# Recognition of a TerB family protein by a helical minibinder

The surface covered by the binder in this study was largely helical, a mixture of nonpolar and charged side chains with a few loop residues. It belonged to a TerB family tellurite resistance protein from a Flavobacteriales bacterium, possibly a single domain of it.

Target: MSDWTKTDFMAYLLFYAAKTDLKVTEDELAIISENVDAETVSSIEKEINADNDIERIDKINSYVKENKCSEEEIDNLLEEIKKIYEADGKFDRLERMTFSFLRKTL

Starting binder, 89 residues: SDEDEEFELIKKFFIAFGKMQAIKVKADKKGEKDPKKLEKSFKKSEKILNEIIDEIGEEFEEEDDDDDEDLVLTLKNKVKNFYLLVLKN

Predicted complex (target, then binder):
Amino acid sequence: MSDWTKTDFMAYLLFYAAKTDLKVTEDELAIISENVDAETVSSIEKEINADNDIERIDKINSYVKENKCSEEEIDNLLEEIKKIYEADGKFDRLERMTFSFLRKTL
Amino acid sequence: SDEDEEFELIKKFFIAFGKMQAIKVKADKKGEKDPKKLEKSFKKSEKILNEIIDEIGEEFEEEDDDDDEDLVLTLKNKVKNFYLLVLKN
Repeated sequence: MSDWTKTDFMAYLLFYAAKTDLKVTEDELAIISENVDAETVSSIEKEINADNDIERIDKINSYVKENKCSEEEIDNLLEEIKKIYEADGKFDRLERMTFSFLRKTL
Repeated sequence: SDEDEEFELIKKFFIAFGKMQAIKVKADKKGEKDPKKLEKSFKKSEKILNEIIDEIGEEFEEEDDDDDEDLVLTLKNKVKNFYLLVLKN
């Protein structure tokens, strides 16, 4: 948490968004990998798979609270999350609910 | 406001689902392999989650919505699929 880089946080958040359907698809992993180096992808995937949703929400909130993310940085992150949700050609109701939750959290 | 209540209800769902996930993590750490004990613990969590999901459905019921999927059904399927995925081992 306090040891996360911004890249670590971005990767964690993208994996969190992708796990809305319980599994990260190959298309979603490809999108994450476009923005994040392979070492970070591997490390963060391991971390989030060991966390439950309580721990995930707490880590995300703690990072945002401890780090003053600019409005532009948050908008860019939300755009990447939207790409994750659109990877299967749908933006279903569960994903819209999760997106709304993340937007209010960030 | 109504938006704050919706946010808290969604948060409540994710927290409750996280507790169900934690049962799996804890069982793996202990080497628990008794399917009846795991099933009993997951059924209790599933009941709590279904109550939260039903509350979500009541809160969003006023929307006359032609969305592709029913939110309540989608959430119940998410919980059920996790339950089946974990216990099929």

All structures and outcomes came from computation, and no affinity was measured. Each step applied one or two swaps to the parent sequence, meaning the best design up to that point, and was judged against it.

## Step 1

The binder's first helix received tyrosine in place of Phe7 and proline in place of Phe14. Neither phenylalanine had reliable contacts, since the starting design could not be docked with confidence.

The variant was predicted to bind better and became the parent sequence. Tyr7 lay against the target's Phe101 and Lys104 and hydrogen-bonded to Thr105, while Pro14 met the target's Asp53 and Ile57. The added hydroxyl may have anchored the helix, or the compact proline may have let it approach more closely.

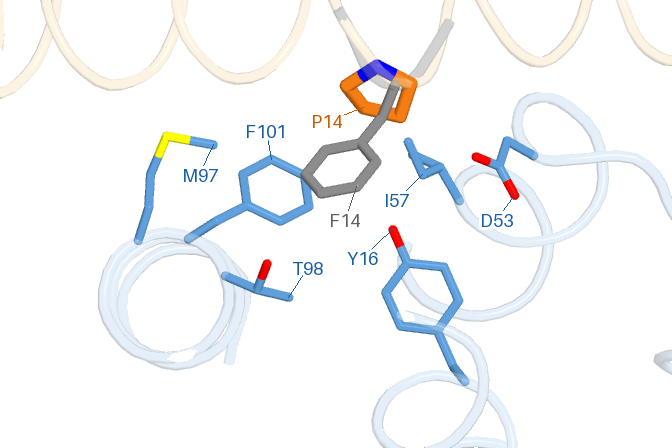
Proline in place of Phe14 near the target's Asp53, Ile57 and Phe101, with the old side chain gray, the new one orange and target residues blue. These views use one predicted model apiece and draw its polar contacts as dashes; the text follows the consensus of the predictions, so the two can differ.

## Step 2

Leucine went in place of Ile15, which grazed the target's Ile54, and tyrosine in place of Phe82, a third-helix residue without a lasting target contact.

Expected to be a stronger binder, this design was carried forward. Leu15 settled against the target's Ile54, and Tyr82 brushed its Leu22. Closer nonpolar packing was a plausible cause, though neither swap was tested alone.

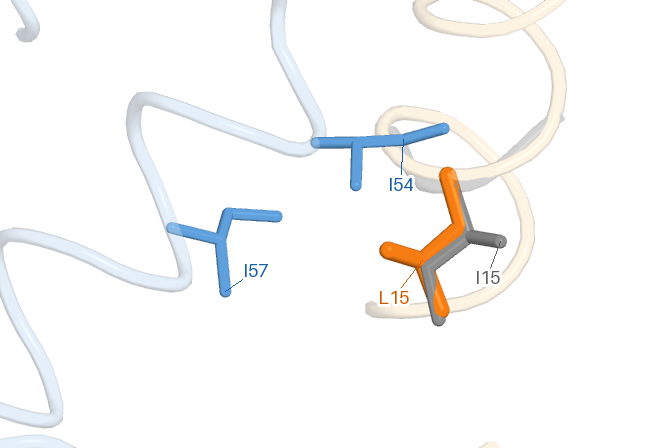
Leucine in place of Ile15, beside the target's Ile54 and Ile57.

## Step 3

Near the binder's amino terminus, aspartate was put in place of Glu3, which made only glancing contact with the target's Lys104.

Predicted binding was about the same, and the parent sequence stayed. Asp3 formed a backbone hydrogen bond to that lysine, apparently of little value at a helix end.

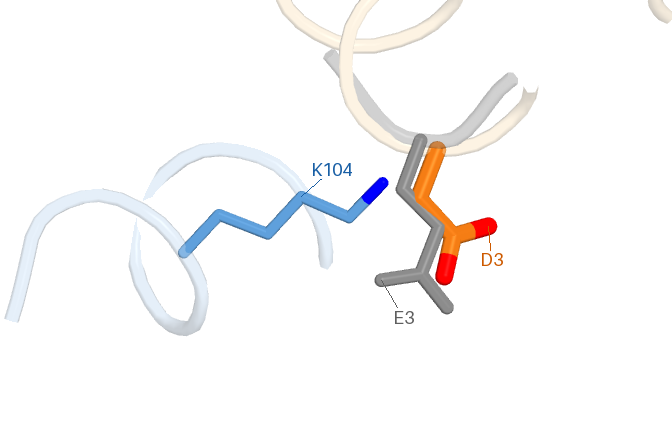
Aspartate in place of Glu3, with the target's Lys104.

## Step 4

The third helix took alanine in place of Thr74, which rested on the target's Leu94.

This swap was predicted to improve binding and was kept. Ala74 retained the contact, and the binder's Glu3 gained a salt bridge to the target's Lys104. Alanine favors helices and brings no hydroxyl to a nonpolar contact, either of which could have helped.

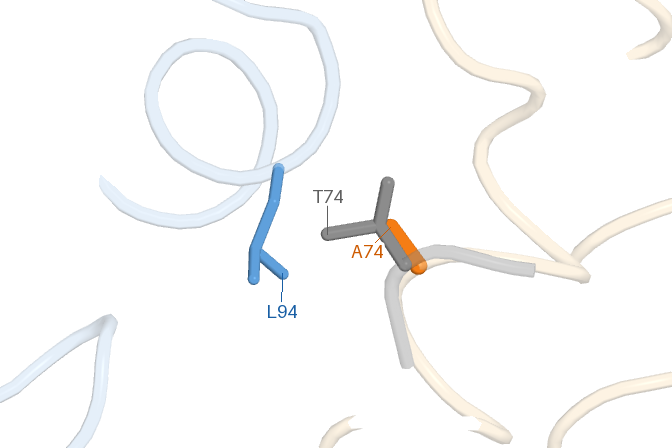
Alanine in place of Thr74, next to the target's Leu94.

## Step 5

Leucine in place of Phe17 was combined with phenylalanine in place of Leu75. Phe17 had covered the target's Leu22, and Leu75 its Leu94 and Met97.

The pair was predicted to bind far worse and was dropped. No dependable binding arrangement remained. The smaller residue at 17 may have given up useful contact, or the ring at 75 may have crowded the interface.

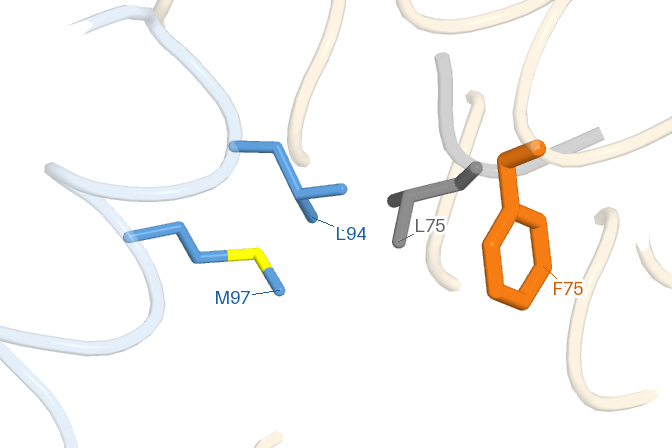
Phenylalanine in place of Leu75, overlaid on the earlier pose with the target's Leu94 and Met97.

## Step 6

The sole swap was valine in place of Leu75, the binder residue lying against the target's Leu94 and Met97.

A much weaker binder was expected, and the leucine stayed. The model again failed to place the binder confidently. Valine is shorter and less suited to helices, which suggested that leucine's reach and shape mattered beyond its being nonpolar.

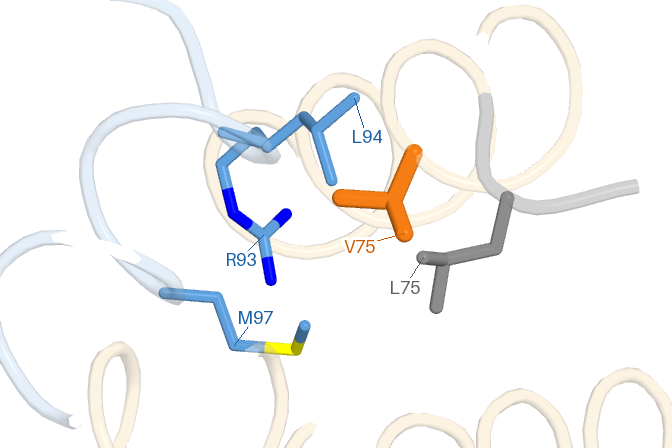
Valine in place of Leu75, overlaid on the earlier pose with the target's Arg93, Leu94 and Met97.

## Step 7

Histidine in place of Ile10, which contacted the target's Met97 and Phe101, accompanied phenylalanine in place of Leu75, the neighbor of its Leu94 and Met97.

This variant was also predicted to bind far worse and was discarded. Its position on the target was uncertain. Polar histidine may have suited the nonpolar patch poorly, but every variant that replaced Leu75 had lost its docking, so histidine could not be singled out.

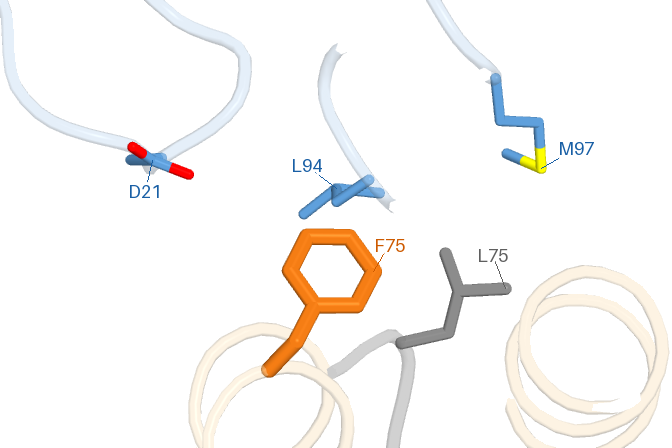
Phenylalanine in place of Leu75, overlaid on the earlier pose near the target's Asp21, Leu94 and Met97.

## Step 8

Alanine was introduced in place of Asp68, a third-helix residue that leaned on the target's Arg93 and formed a salt bridge with Arg96.

The design was predicted to bind better and became the parent sequence. Ala68 made no persistent target contact, but the binder's Phe60 and Asp67 now met the target's Arg93, and the binder's Asp65 formed a salt bridge with it. Binder Glu3 lost its bridge to target Lys104. Removing one charge from a crowded acidic stretch perhaps let the neighboring loop settle around the arginine.

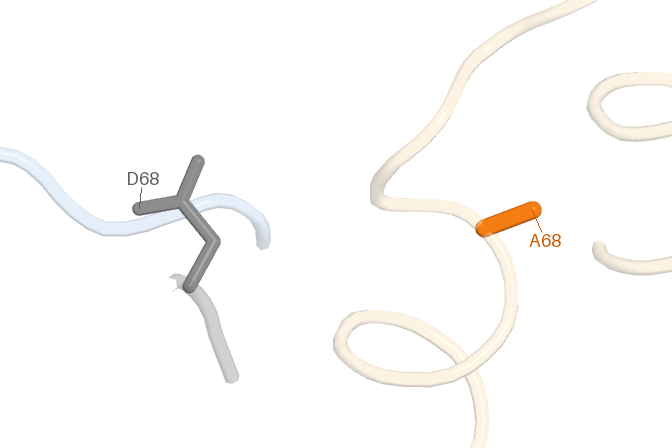
Alanine in place of Asp68, with the old binder overlaid on the new pose and no target residue near enough to draw.

## Step 9

Phenylalanine went in place of Ile10, on the target's Met97 and Phe101, and lysine in place of Glu59, a second-helix residue clear of the target.

Predicted binding hardly changed, and neither swap was kept. Phe10 additionally reached the target's Leu94 and Thr98, while Lys59 found no partner. The target's Met97 gained contact with binder Phe60 but lost binder Leu75, so the ring may merely have redistributed the packing.

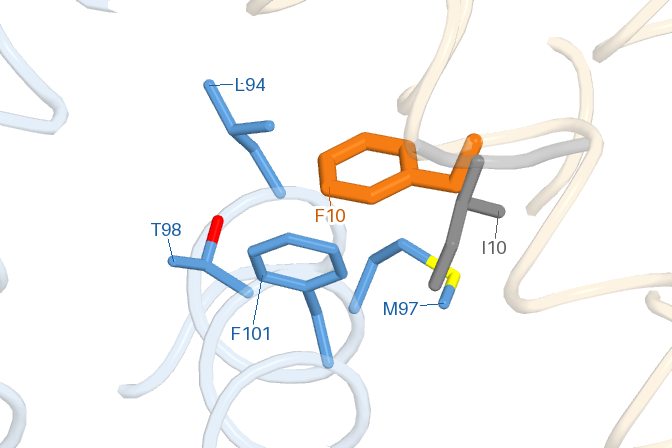
Phenylalanine in place of Ile10, among the target's Leu94, Met97, Thr98 and Phe101.

## Step 10

The third helix received glutamate in place of Asp70, which had no regular partner on the target.

The variant was expected to bind about as well as the parent sequence, which was retained. The longer side chain touched the target's Arg93 and hydrogen-bonded to its backbone, a gain possibly offset by the cost of displacing water.

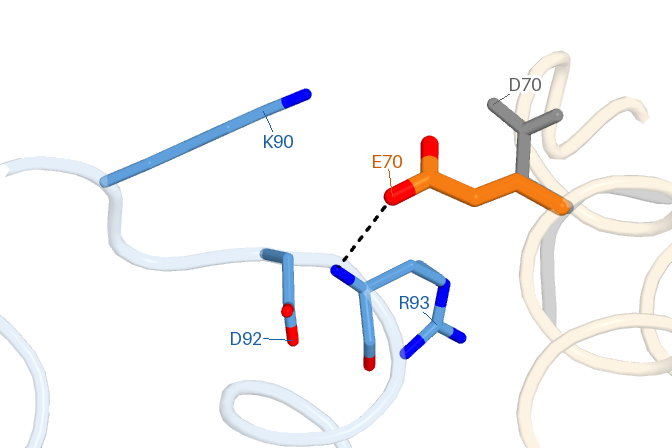
Glutamate in place of Asp70, near the target's Lys90, Asp92 and Arg93.

## Step 11

Leucine in place of Lys11, which lay along the target's Phe101, was paired with aspartate in place of Glu69, which had no stable target contact.

A weaker binder was predicted, and both swaps were set aside. Leu11 touched the target's Ile57 as well as Phe101, and Asp69 remained unengaged. These contacts did not explain the decline. Lysine may have suited a partly exposed site, offering a hydrocarbon stem to the ring and a charged tip to water.

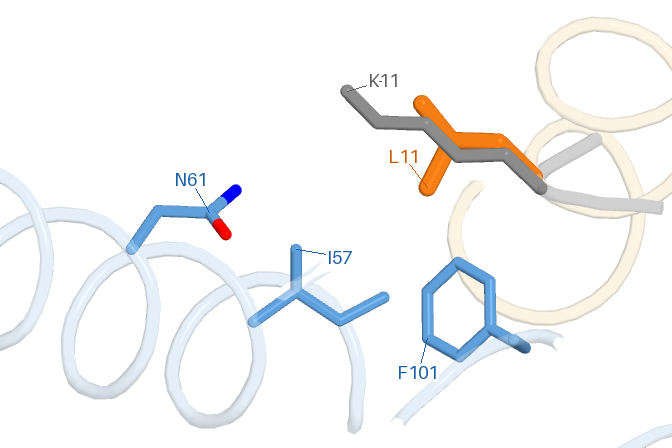
Leucine in place of Lys11, with the target's Ile57, Asn61 and Phe101.

## Step 12

Glutamate was placed in the first helix in place of Gln21, which contacted the target's Asn52 and hydrogen-bonded to the backbone of Asp53.

No appreciable change in binding was predicted, so glutamine stayed. Glu21 preserved both contacts and added a salt bridge to the target's Arg56, but also sat near the like charge of its Asp53. Attraction and repulsion probably cancelled.

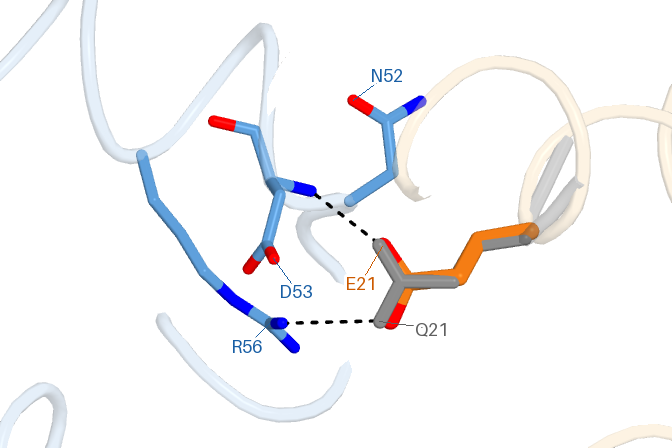
Glutamate in place of Gln21, facing the target's Asn52, Asp53 and Arg56.

## Step 13

Serine in place of Ala16, which did not engage the target, joined glutamate in place of Gln21, the partner of the target's Asn52 and Asp53.

The combination was predicted to bind worse and was not kept. Glu21 behaved as before, Ser16 made no lasting target contact, and binder Leu15 gained target Ile57. Since glutamate alone had been neutral, suspicion fell on serine, which may have destabilized the helix.

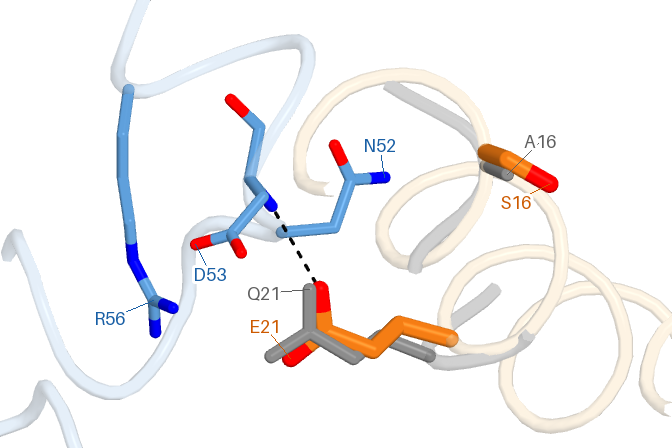
Glutamate in place of Gln21 and serine in place of Ala16, with the target's Asn52, Asp53 and Arg56.

## Step 14

Leucine in place of Lys11, beside the target's Phe101, was now combined with lysine in place of Asn50, a second-helix residue without a target partner.

Expected to be a far weaker binder, the variant was dropped. Leu11 still met the target's Phe101 and Lys50 stayed clear, but binder Leu15 lost target Ile54 and binder Leu75 lost target Met97. The interface seemed to have loosened. Both Leu11 variants had fared worse, though each carried a second swap.

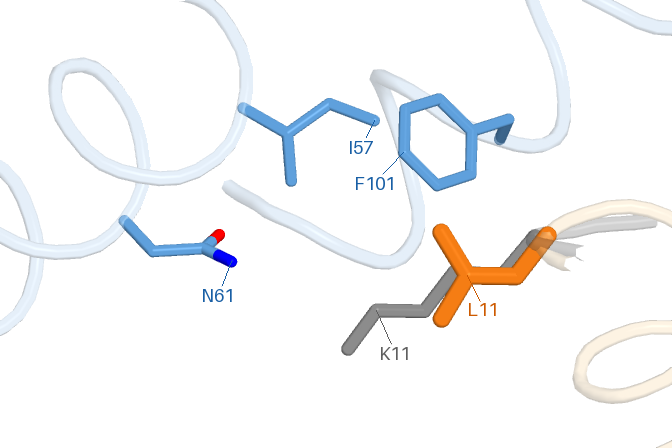
Leucine in place of Lys11, near the target's Ile57, Asn61 and Phe101.

## Step 15

Tryptophan went in place of Tyr7, which touched the target's Phe101 and Lys104 and hydrogen-bonded to Thr105. Tyrosine went in place of loop residue Asp67, which touched the target's Arg93 and formed a salt bridge with Arg96.

Binding was predicted to be much worse, and the parent sequence stood. Both rings kept the packing of their predecessors, but the hydrogen bond and salt bridge disappeared. The target's Arg93 also lost the binder's Phe60 and its bridge to Asp65, while gaining Asp70. Added bulk apparently could not replace these polar links.

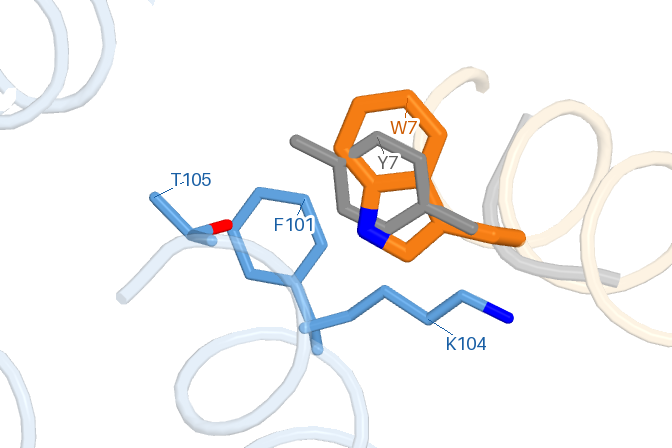
Tryptophan in place of Tyr7, with the target's Phe101, Lys104 and Thr105.

## Step 16

Methionine in place of Gly18, which skimmed the target's Asn52, Asp53 and Ile54, came with isoleucine in place of Ala74, which rested on its Leu94.

This design was predicted to bind far worse and was abandoned. The binder docked differently, with Met18 against the target's Tyr16 and Tyr85 and Ile74 out of steady contact. One or both sites probably lacked room for a larger side chain.

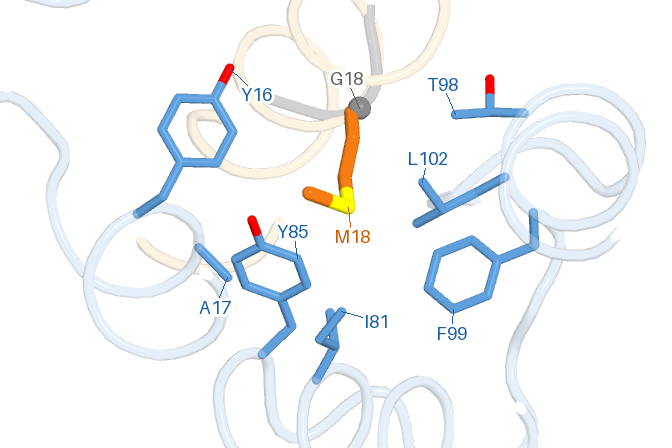
Methionine in place of Gly18, with the old binder overlaid on the new pose, near the target's Tyr16, Ile81 and Tyr85.

## Step 17

Methionine was tried in place of Leu15, which lay against the target's Ile54.

Predicted binding was essentially unchanged, and leucine was retained. Met15 made the same contact, suggesting that either nonpolar side chain could serve.

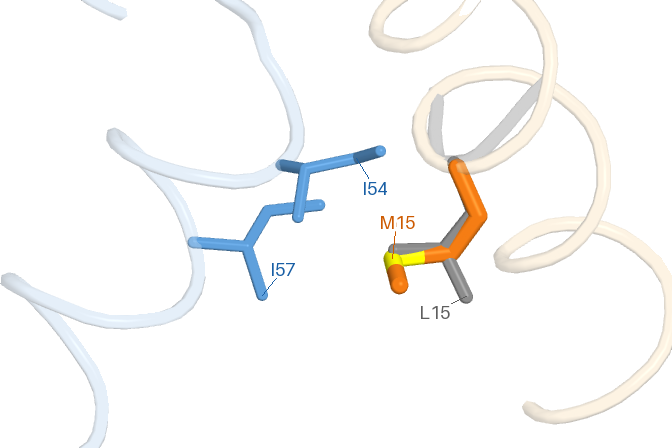
Methionine in place of Leu15, beside the target's Ile54 and Ile57.

## What the target favored

The best design was that of step 8, carrying Tyr7, Pro14, Leu15, Ala68, Ala74 and Tyr82. It had a confidently modelled interface and was predicted to bind far better than the starting binder.

Final binder: SDEDEEYELIKKFPLAFGKMQAIKVKADKKGEKDPKKLEKSFKKSEKILNEIIDEIGEEFEEEDDDDAEDLVLALKNKVKNYYLLVLKN

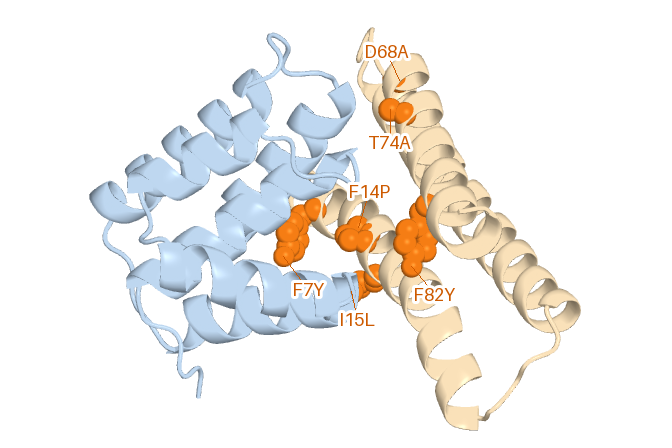
The final complex, with the target pale blue, the binder pale orange and side chains that differ from the start as orange spheres.

The predictions favored a well-fitted nonpolar center. The binder's Leu71, Ala74 and Leu75 covered the target's Leu94, with both leucines also reaching Met97. Leucine at 75 was the clearest requirement. On the first helix, Ile10 met the target's Met97 and Phe101, Pro14 its Ile57, Leu15 its Ile54 and Phe17 its Leu22. Binder position 10 appeared to tolerate phenylalanine, and position 15 methionine.

Around this center, the models favored the binder's Tyr7 for its ring and its hydrogen bond to target Thr105, and lysine at binder position 11. Binder aspartates 4, 65 and 67 paired with the target's Lys104, Arg93 and Arg96, respectively, while alanine was preferred to aspartate at binder position 68. The binder's Gln21 and Lys78 hydrogen-bonded to the target's backbone at Asp53 and Thr20.

The predictions argued against shortening the binder's Leu75 and, less directly because the swaps were paired, against an aromatic ring there, bulk at 18 or 74, serine at 16, leucine at 11, and trading the polar links at 7 and 67 for larger rings. Extra polar contacts at the rim, from binder positions 3, 21 and 70, brought no predicted gain.